The target is a head-to-tail stopper, a protein of the junction between a bacteriophage's head and tail. Its binding site combines an N-terminal loop, a short helix and a patch of strands and loops, where hydrophobic side chains lie among arginines.

Target sequence: MLTNVSGKTEPLFTRDGRPGTDSYGEPTDRLEWDTDRVPLRRARLERGPSIVRELEGMTLAEDEAVLIVLRRWEPNPASVRVETDRDVWTLTSTPIVRVSLASGTHSVAKLKRLKVTS

The starting design is an 87-residue, four-helix minibinder: MTIMEVVKKYAKIADAKGKDDAAILLVLVADALERYPGQSIEIAKFVLEALKEELEEEEEEGVDEEAKQIIENFMKDLREAVKEEEQ

This is the structural model for those sequences.
Amino acid sequence: MLTNVSGKTEPLFTRDGRPGTDSYGEPTDRLEWDTDRVPLRRARLERGPSIVRELEGMTLAEDEAVLIVLRRWEPNPASVRVETDRDVWTLTSTPIVRVSLASGTHSVAKLKRLKVTS
Amino acid sequence: MTIMEVVKKYAKIADAKGKDDAAILLVLVADALERYPGQSIEIAKFVLEALKEELEEEEEEGVDEEAKQIIENFMKDLREAVKEEEQ
């Protein structure tokens, strides 16, 4: 779907991962993902060709998308997932935070689809 | 009003009314205008054409009429700002 600035907003969520523990209570390198997800407000996930992607100057593969959050948002990319009702996305890097005198602060992240949910 | 002033006006209106998709677009346009100040007319014309195409292709179902009105008013004011700057 192209940009839909006059349509209804797609609900977005985040899910946090934290280090798992072994049988002795020591942290491991594997993440355990929270059971519940948290609404991600004032954000837009852009999947396809759009004015948003053109303004950001991004070239995206089929399984990539852009996330814009209207605030400073700098999660650890390895320990967060972005979720919709249709799919799950990972961050490819720490979001770029842009501080604009004209428009304030927002954050831009490139996402990669991890899986489609059904 | 200048091109930037029009964009900032409508970004505030959209954000205040909770129209996050429109607000985000307009914030990104403002950011682009700030990054490329010598290209304001080109950016504005690109935005106008892209929004025109989106509105023409839009299905009636799923339209947020308030967001649509904000975008249409933005386009009207943006066209005027472009004409003034081209004088």

Binder helix 2 lies across the target's strands, helix 3 meets the short helix, and the following loop runs beside the N-terminal segment. All structures and binding outcomes here come from computation, not experiment. Each round applies swaps to the best binder so far, called the parent sequence.

## Round 1

Asp21→Ile/Leu28→Ala/Ala67→Leu alters a salt bridge to target Arg44, packing against target Val52, Ile68 and His106, and a contact with target Ser6, respectively. The predicted consequence is greatly weakened binding. No reliable pose emerges, so the cause cannot be traced.

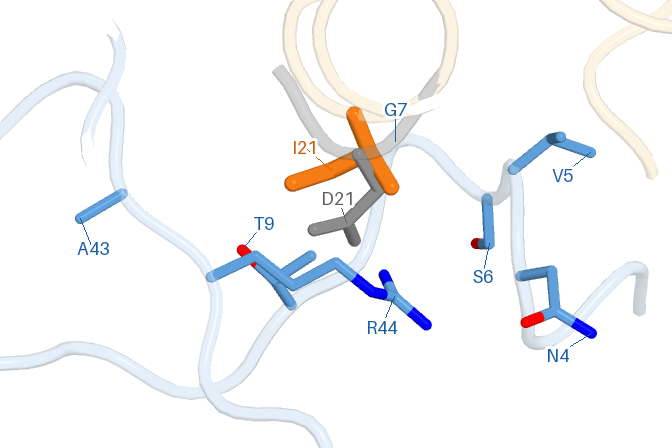
Asp21→Ile near target Val5 and Arg44, with the old side chain gray, the new one orange and target residues blue. Throughout, dashed lines are the polar contacts of just the one model drawn; the text goes by what most predictions agree on, which may be fewer bonds.

## Round 2

In Ala23→Glu/Ala50→Leu, the helix 2 alanine grazes target Leu70 and the helix 3 alanine rests on target Ile51. The pair seems to help predicted binding. Glu23 forms a salt bridge with target Arg42, while Leu50 reaches target Met1 and Ile51. Either may contribute, and both are carried forward.

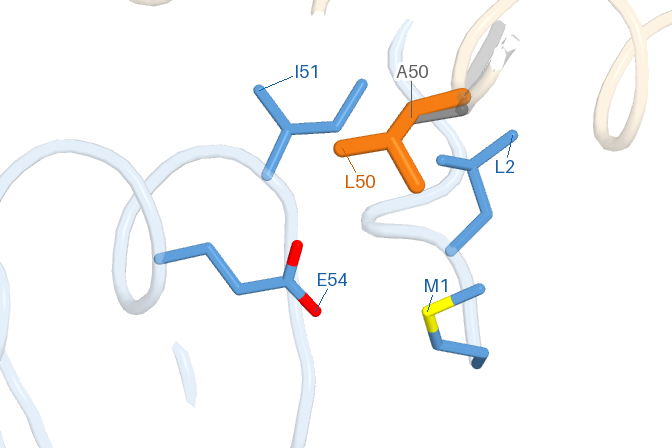
Ala50→Leu beside target Met1 and Ile51.

## Round 3

Leu28→Met/Phe46→Met/Glu53→Leu changes the leucine on target Val52, Ile68 and His106, a phenylalanine on target Glu54 and Leu55, and a glutamate skimming the target's N-terminus. With these swaps, the modelled association improves. Met28 adds target Glu56, Met46 keeps its partners, and Leu53 makes no lasting contact. Methionine's flexible reach may help; all three join the parent sequence.

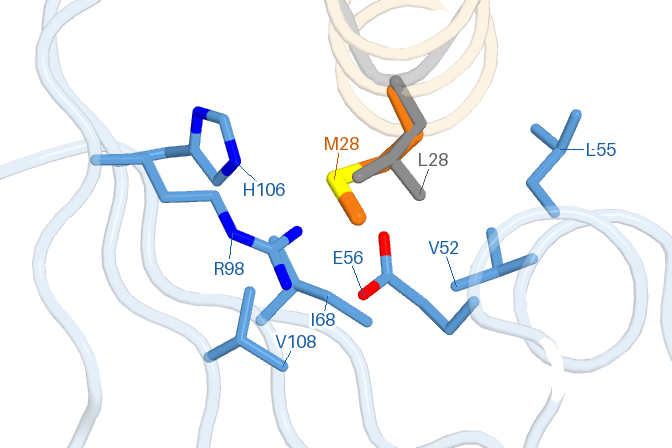
Leu28→Met among target Val52, Glu56, Ile68 and His106.

## Round 4

Lys8→Ile/Val29→Tyr replaces a helix 1 lysine on target Ala102 and a valine brushing target Leu55. The expected consequence is much weaker binding. Ile8 scarcely reaches the target, Tyr29 meets target Ile51, and the binder shifts, perhaps to accommodate the ring.

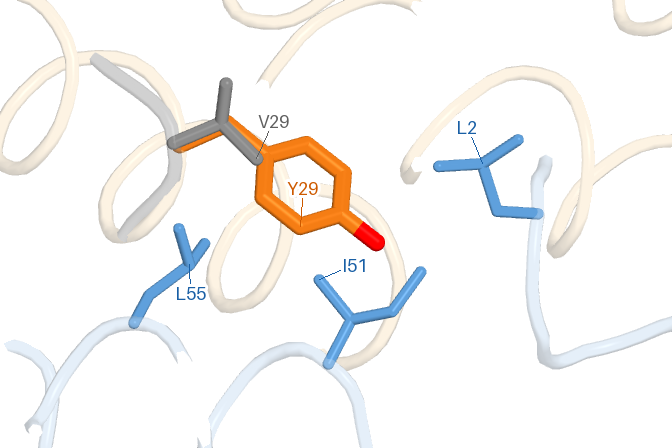
Val29→Tyr near target Ile51 and Leu55.

## Round 5

Lys8→Leu/Ile71→Gln changes the same lysine and a helix 4 contact with target Val5. The pair seems to hurt predicted binding. Leu8 touches target Ala102 and Ser103, and Gln71 hydrogen-bonds to target Thr3. However, the binder moves and its residues 21, 25 and 71 leave target Val5, which may outweigh those gains.

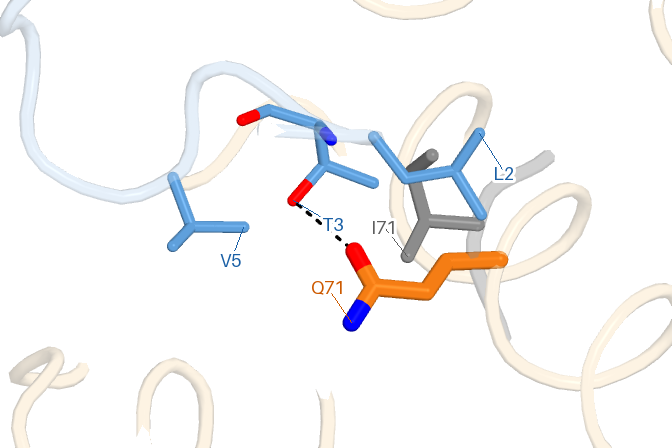
Ile71→Gln beside target Leu2, Thr3 and Val5.

## Round 6

Leu25→Lys/Glu34→Ser/Glu59→Val alters packing on target Val5 and Ile51, hydrogen bonds to target Ser100 and Leu101, and a loop position with no steady partner. The modelled association deteriorates sharply. Lys25 pairs with target Glu46 but approaches target Arg44, Ser34 loses the hydrogen bonds, and Val59 meets target Asn4 and Gly7. Putting charge in a hydrophobic contact is one plausible cost.

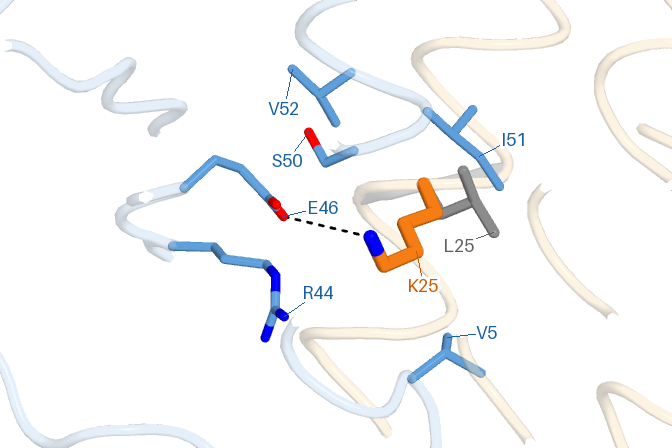
Leu25→Lys near target Val5, Arg44, Glu46 and Ile51.

## Round 7

Asp20→Glu/Arg35→Lys/Glu61→Ile changes a contact with target Arg42, a salt bridge to target Glu56, and an unengaged loop residue. The computed consequence is weakened binding. Glu20 gains a hydrogen bond to the target Arg42 backbone and Ile61 grazes target Lys8, but the shorter Lys35 loses the bridge, a possible cause.

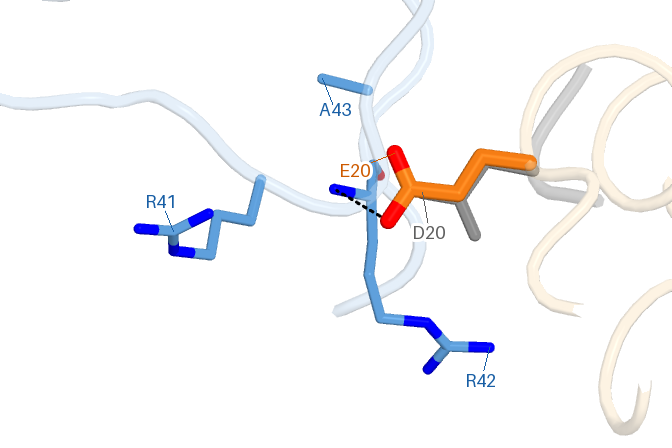
Asp20→Glu beside target Arg42.

## Round 8

In Asp21→Tyr/Gly62→Tyr, the aspartate pairs with target Arg44 and hydrogen-bonds to target Thr9, while the glycine skims target Gly7 and Lys8. These swaps seem to hurt predicted binding greatly. Tyr62 gains a backbone hydrogen bond with target Lys8. Tyr21 still packs but loses both polar interactions, which bulk apparently cannot replace.

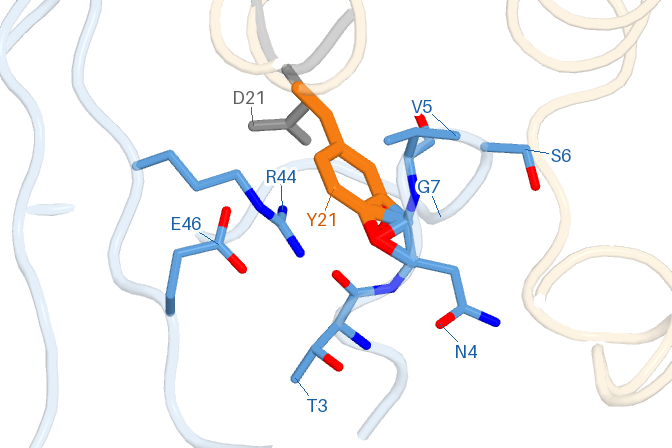
Asp21→Tyr near target Thr3, Val5 and Arg44.

## Round 9

Glu23→Tyr/Val27→Glu alters a salt bridge to target Arg42 and packing on target Leu70, Ser103 and His106. With this pair, the computed association deteriorates markedly. Tyr23 trades the bridge for a hydrogen bond, and Glu27 retains only target Ser103. Both charge pairing and hydrophobic cover probably suffer.

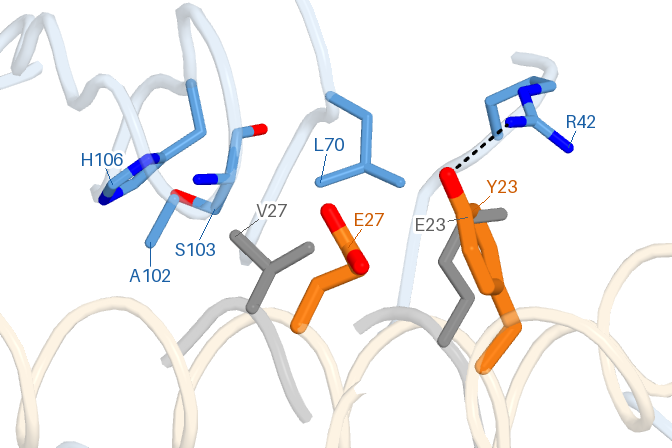
Glu23→Tyr/Val27→Glu near target Arg42, Leu70 and Ser103.

## Round 10

Asp31→Trp/Val63→Asn/Asp64→His changes a salt bridge to target Arg98 and two loop residues, one brushing target Ser6 and one bonded to its backbone. The predicted consequence is far weaker binding. Trp31 lies against target Arg98 and His106, but both loop residues disengage and the pose shifts. Either the large ring or the altered loop could be responsible.

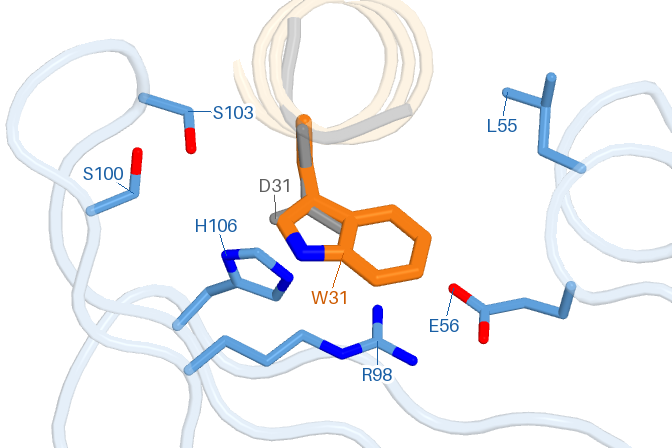
Asp31→Trp beside target Arg98 and His106.

## Round 11

Lys8→Arg/Glu34→Ile replaces the lysine on target Ala102 and the glutamate bonded to target Ser100 and Leu101. The pair seems not to matter for predicted binding, and the parent sequence stays. Both new residues touch target Ala102, and Arg8 hydrogen-bonds to its backbone, perhaps offsetting the lost bonds.

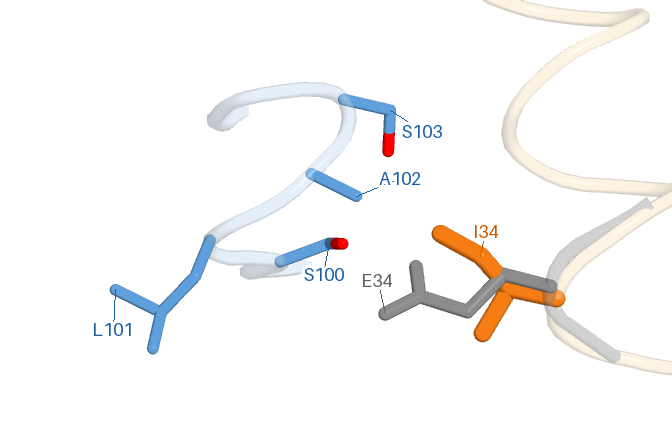
Glu34→Ile near target Ser100, Leu101 and Ala102.

## Round 12

Asp21→Ile/Met28→Leu alters the polar links to target Arg44 and Thr9 and the methionine reaching target Glu56. The modelled association deteriorates greatly. Ile21 preserves packing without the polar links, and Leu28 falls short of Glu56. Position 21 again appears to need more than packing, although the two effects are not separated.

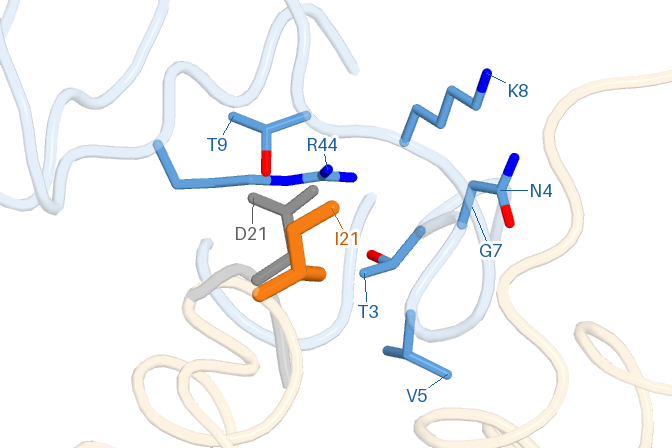
Asp21→Ile among target Val5, Thr9 and Arg44.

## Round 13

Glu23→Ala/Met28→Leu restores two starting residues at positions contacting target Arg42 and Glu56. The expected consequence is greatly weakened binding. Both contacts vanish, as does the bridge from binder Arg35 to target Glu56, suggesting that at least one of the longer side chains matters.

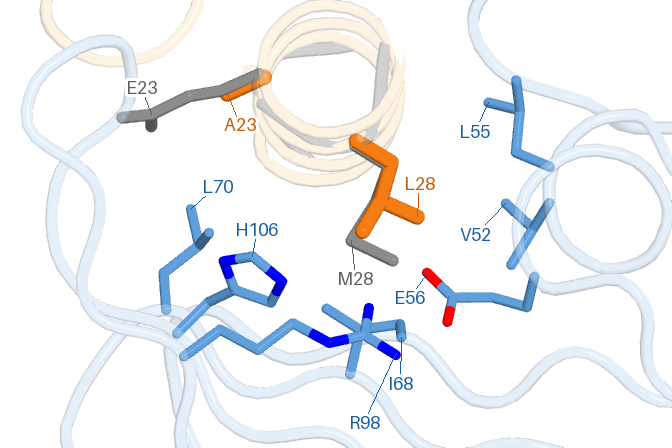
Glu23→Ala/Met28→Leu near target Val52, Glu56 and Leu70.

## Round 14

Arg35→His/Val47→Ala changes the arginine paired with target Glu56 and a valine grazing target Ile51. The swaps seem to hurt modelled binding severely. His35 has no stable partner, Ala47 remains marginal, and binder Met28 and Leu51 lose contacts with the target helix. A looser hold on that helix may explain the decline.

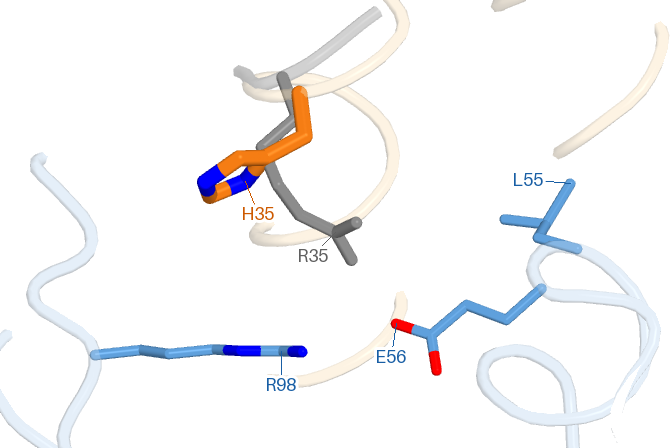
Arg35→His near target Glu56 and Arg98.

## Round 15

Glu23→Gln/Met28→Tyr/Glu54→His alters a bridge to target Arg42, the methionine's packing, and a contact with target Asn4. The predicted association deteriorates steeply. His54 gains hydrogen bonds along the target's N-terminal loop, but Gln23 offers Arg42 no countercharge and Tyr28 leaves target Ile68 and His106. Those losses probably dominate.

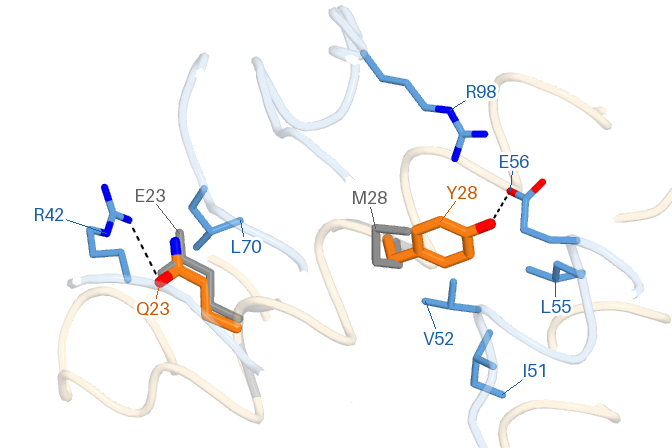
Glu23→Gln/Met28→Tyr near target Arg42, Val52 and Glu56.

## Round 16

In Asp31→Phe/Leu55→Lys, the aspartate pairs with target Arg98 but lies near the like-charged target Glu56, and the leucine brushes target Ser6. The computed consequence is strengthened binding. Phe31 rests against target Arg98 and His106, while Lys55 makes no steady contact. The ring may relieve repulsion while covering the surface; the earlier tryptophan is bulkier and comes with loop changes. Both swaps are kept.

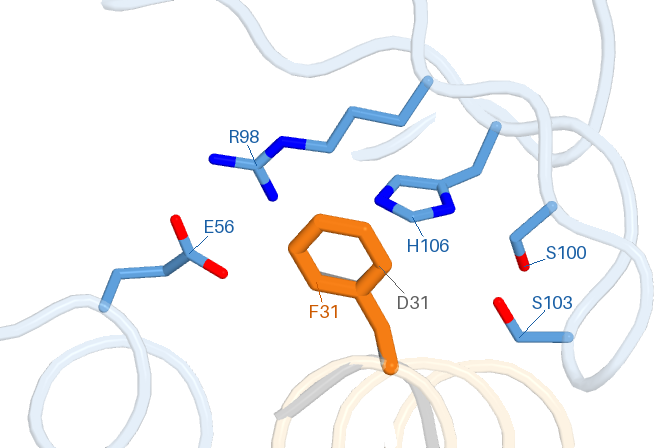
Asp31→Phe beside target Glu56, Arg98 and His106.

## Round 17

Asp21→Asn/Phe31→Asp/Lys68→Trp changes the bridge to target Arg44, the ring on target Arg98 and His106, and a lysine skimming target Ser6. The combination seems to hurt predicted binding greatly. Trp68 settles against Ser6, but Asn21 exchanges its bridge for a hydrogen bond and Asp31 returns a negative charge near target Glu56. Both charge changes plausibly contribute.

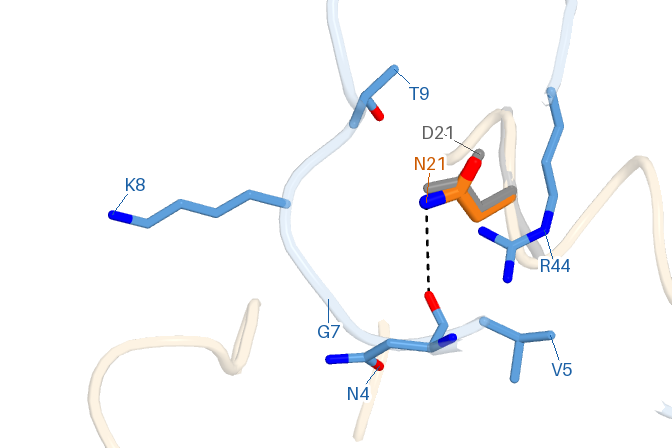
Asp21→Asn near target Asn4, Thr9 and Arg44.

## What the target favors

The best design comes from round 16 and is predicted to bind far better than the start. It carries Ala23→Glu/Leu28→Met/Asp31→Phe/Phe46→Met/Ala50→Leu/Glu53→Leu/Leu55→Lys.

Final sequence: MTIMEVVKKYAKIADAKGKDDAEILLVMVAFALERYPGQSIEIAKMVLELLKLEKEEEEEEGVDEEAKQIIENFMKDLREAVKEEEQ

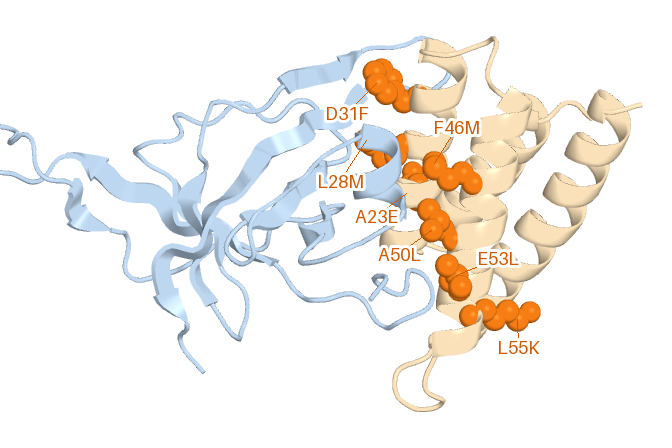
The final complex, with the target pale blue, the binder pale orange and side chains that differ from the start as orange spheres.

Because swaps always come in groups, preferences at single positions remain inferences. The predictions favor a helix 2 that presents acids at binder positions 21 and 23 to target Arg44 and Arg42. Beside them, they favor hydrophobic side chains: binder Ile24, Leu25 and Val27, a flexible Met28 reaching between the target's helix and strands, and Phe31 against target Arg98 and His106. Binder Arg35 seems worth retaining, although its bridge to target Glu56 is absent from the final model.

On helix 3, Met46 and Leu50 cover the target helix, while binder Ile71 and the backbone at positions 62 and 64 hold the target's N-terminal loop. The predictions disfavor designs that neutralize position 21 or 23, put charge at 25 or 27, place tyrosine at 28 or 29, or gain peripheral contacts at the cost of the central packing.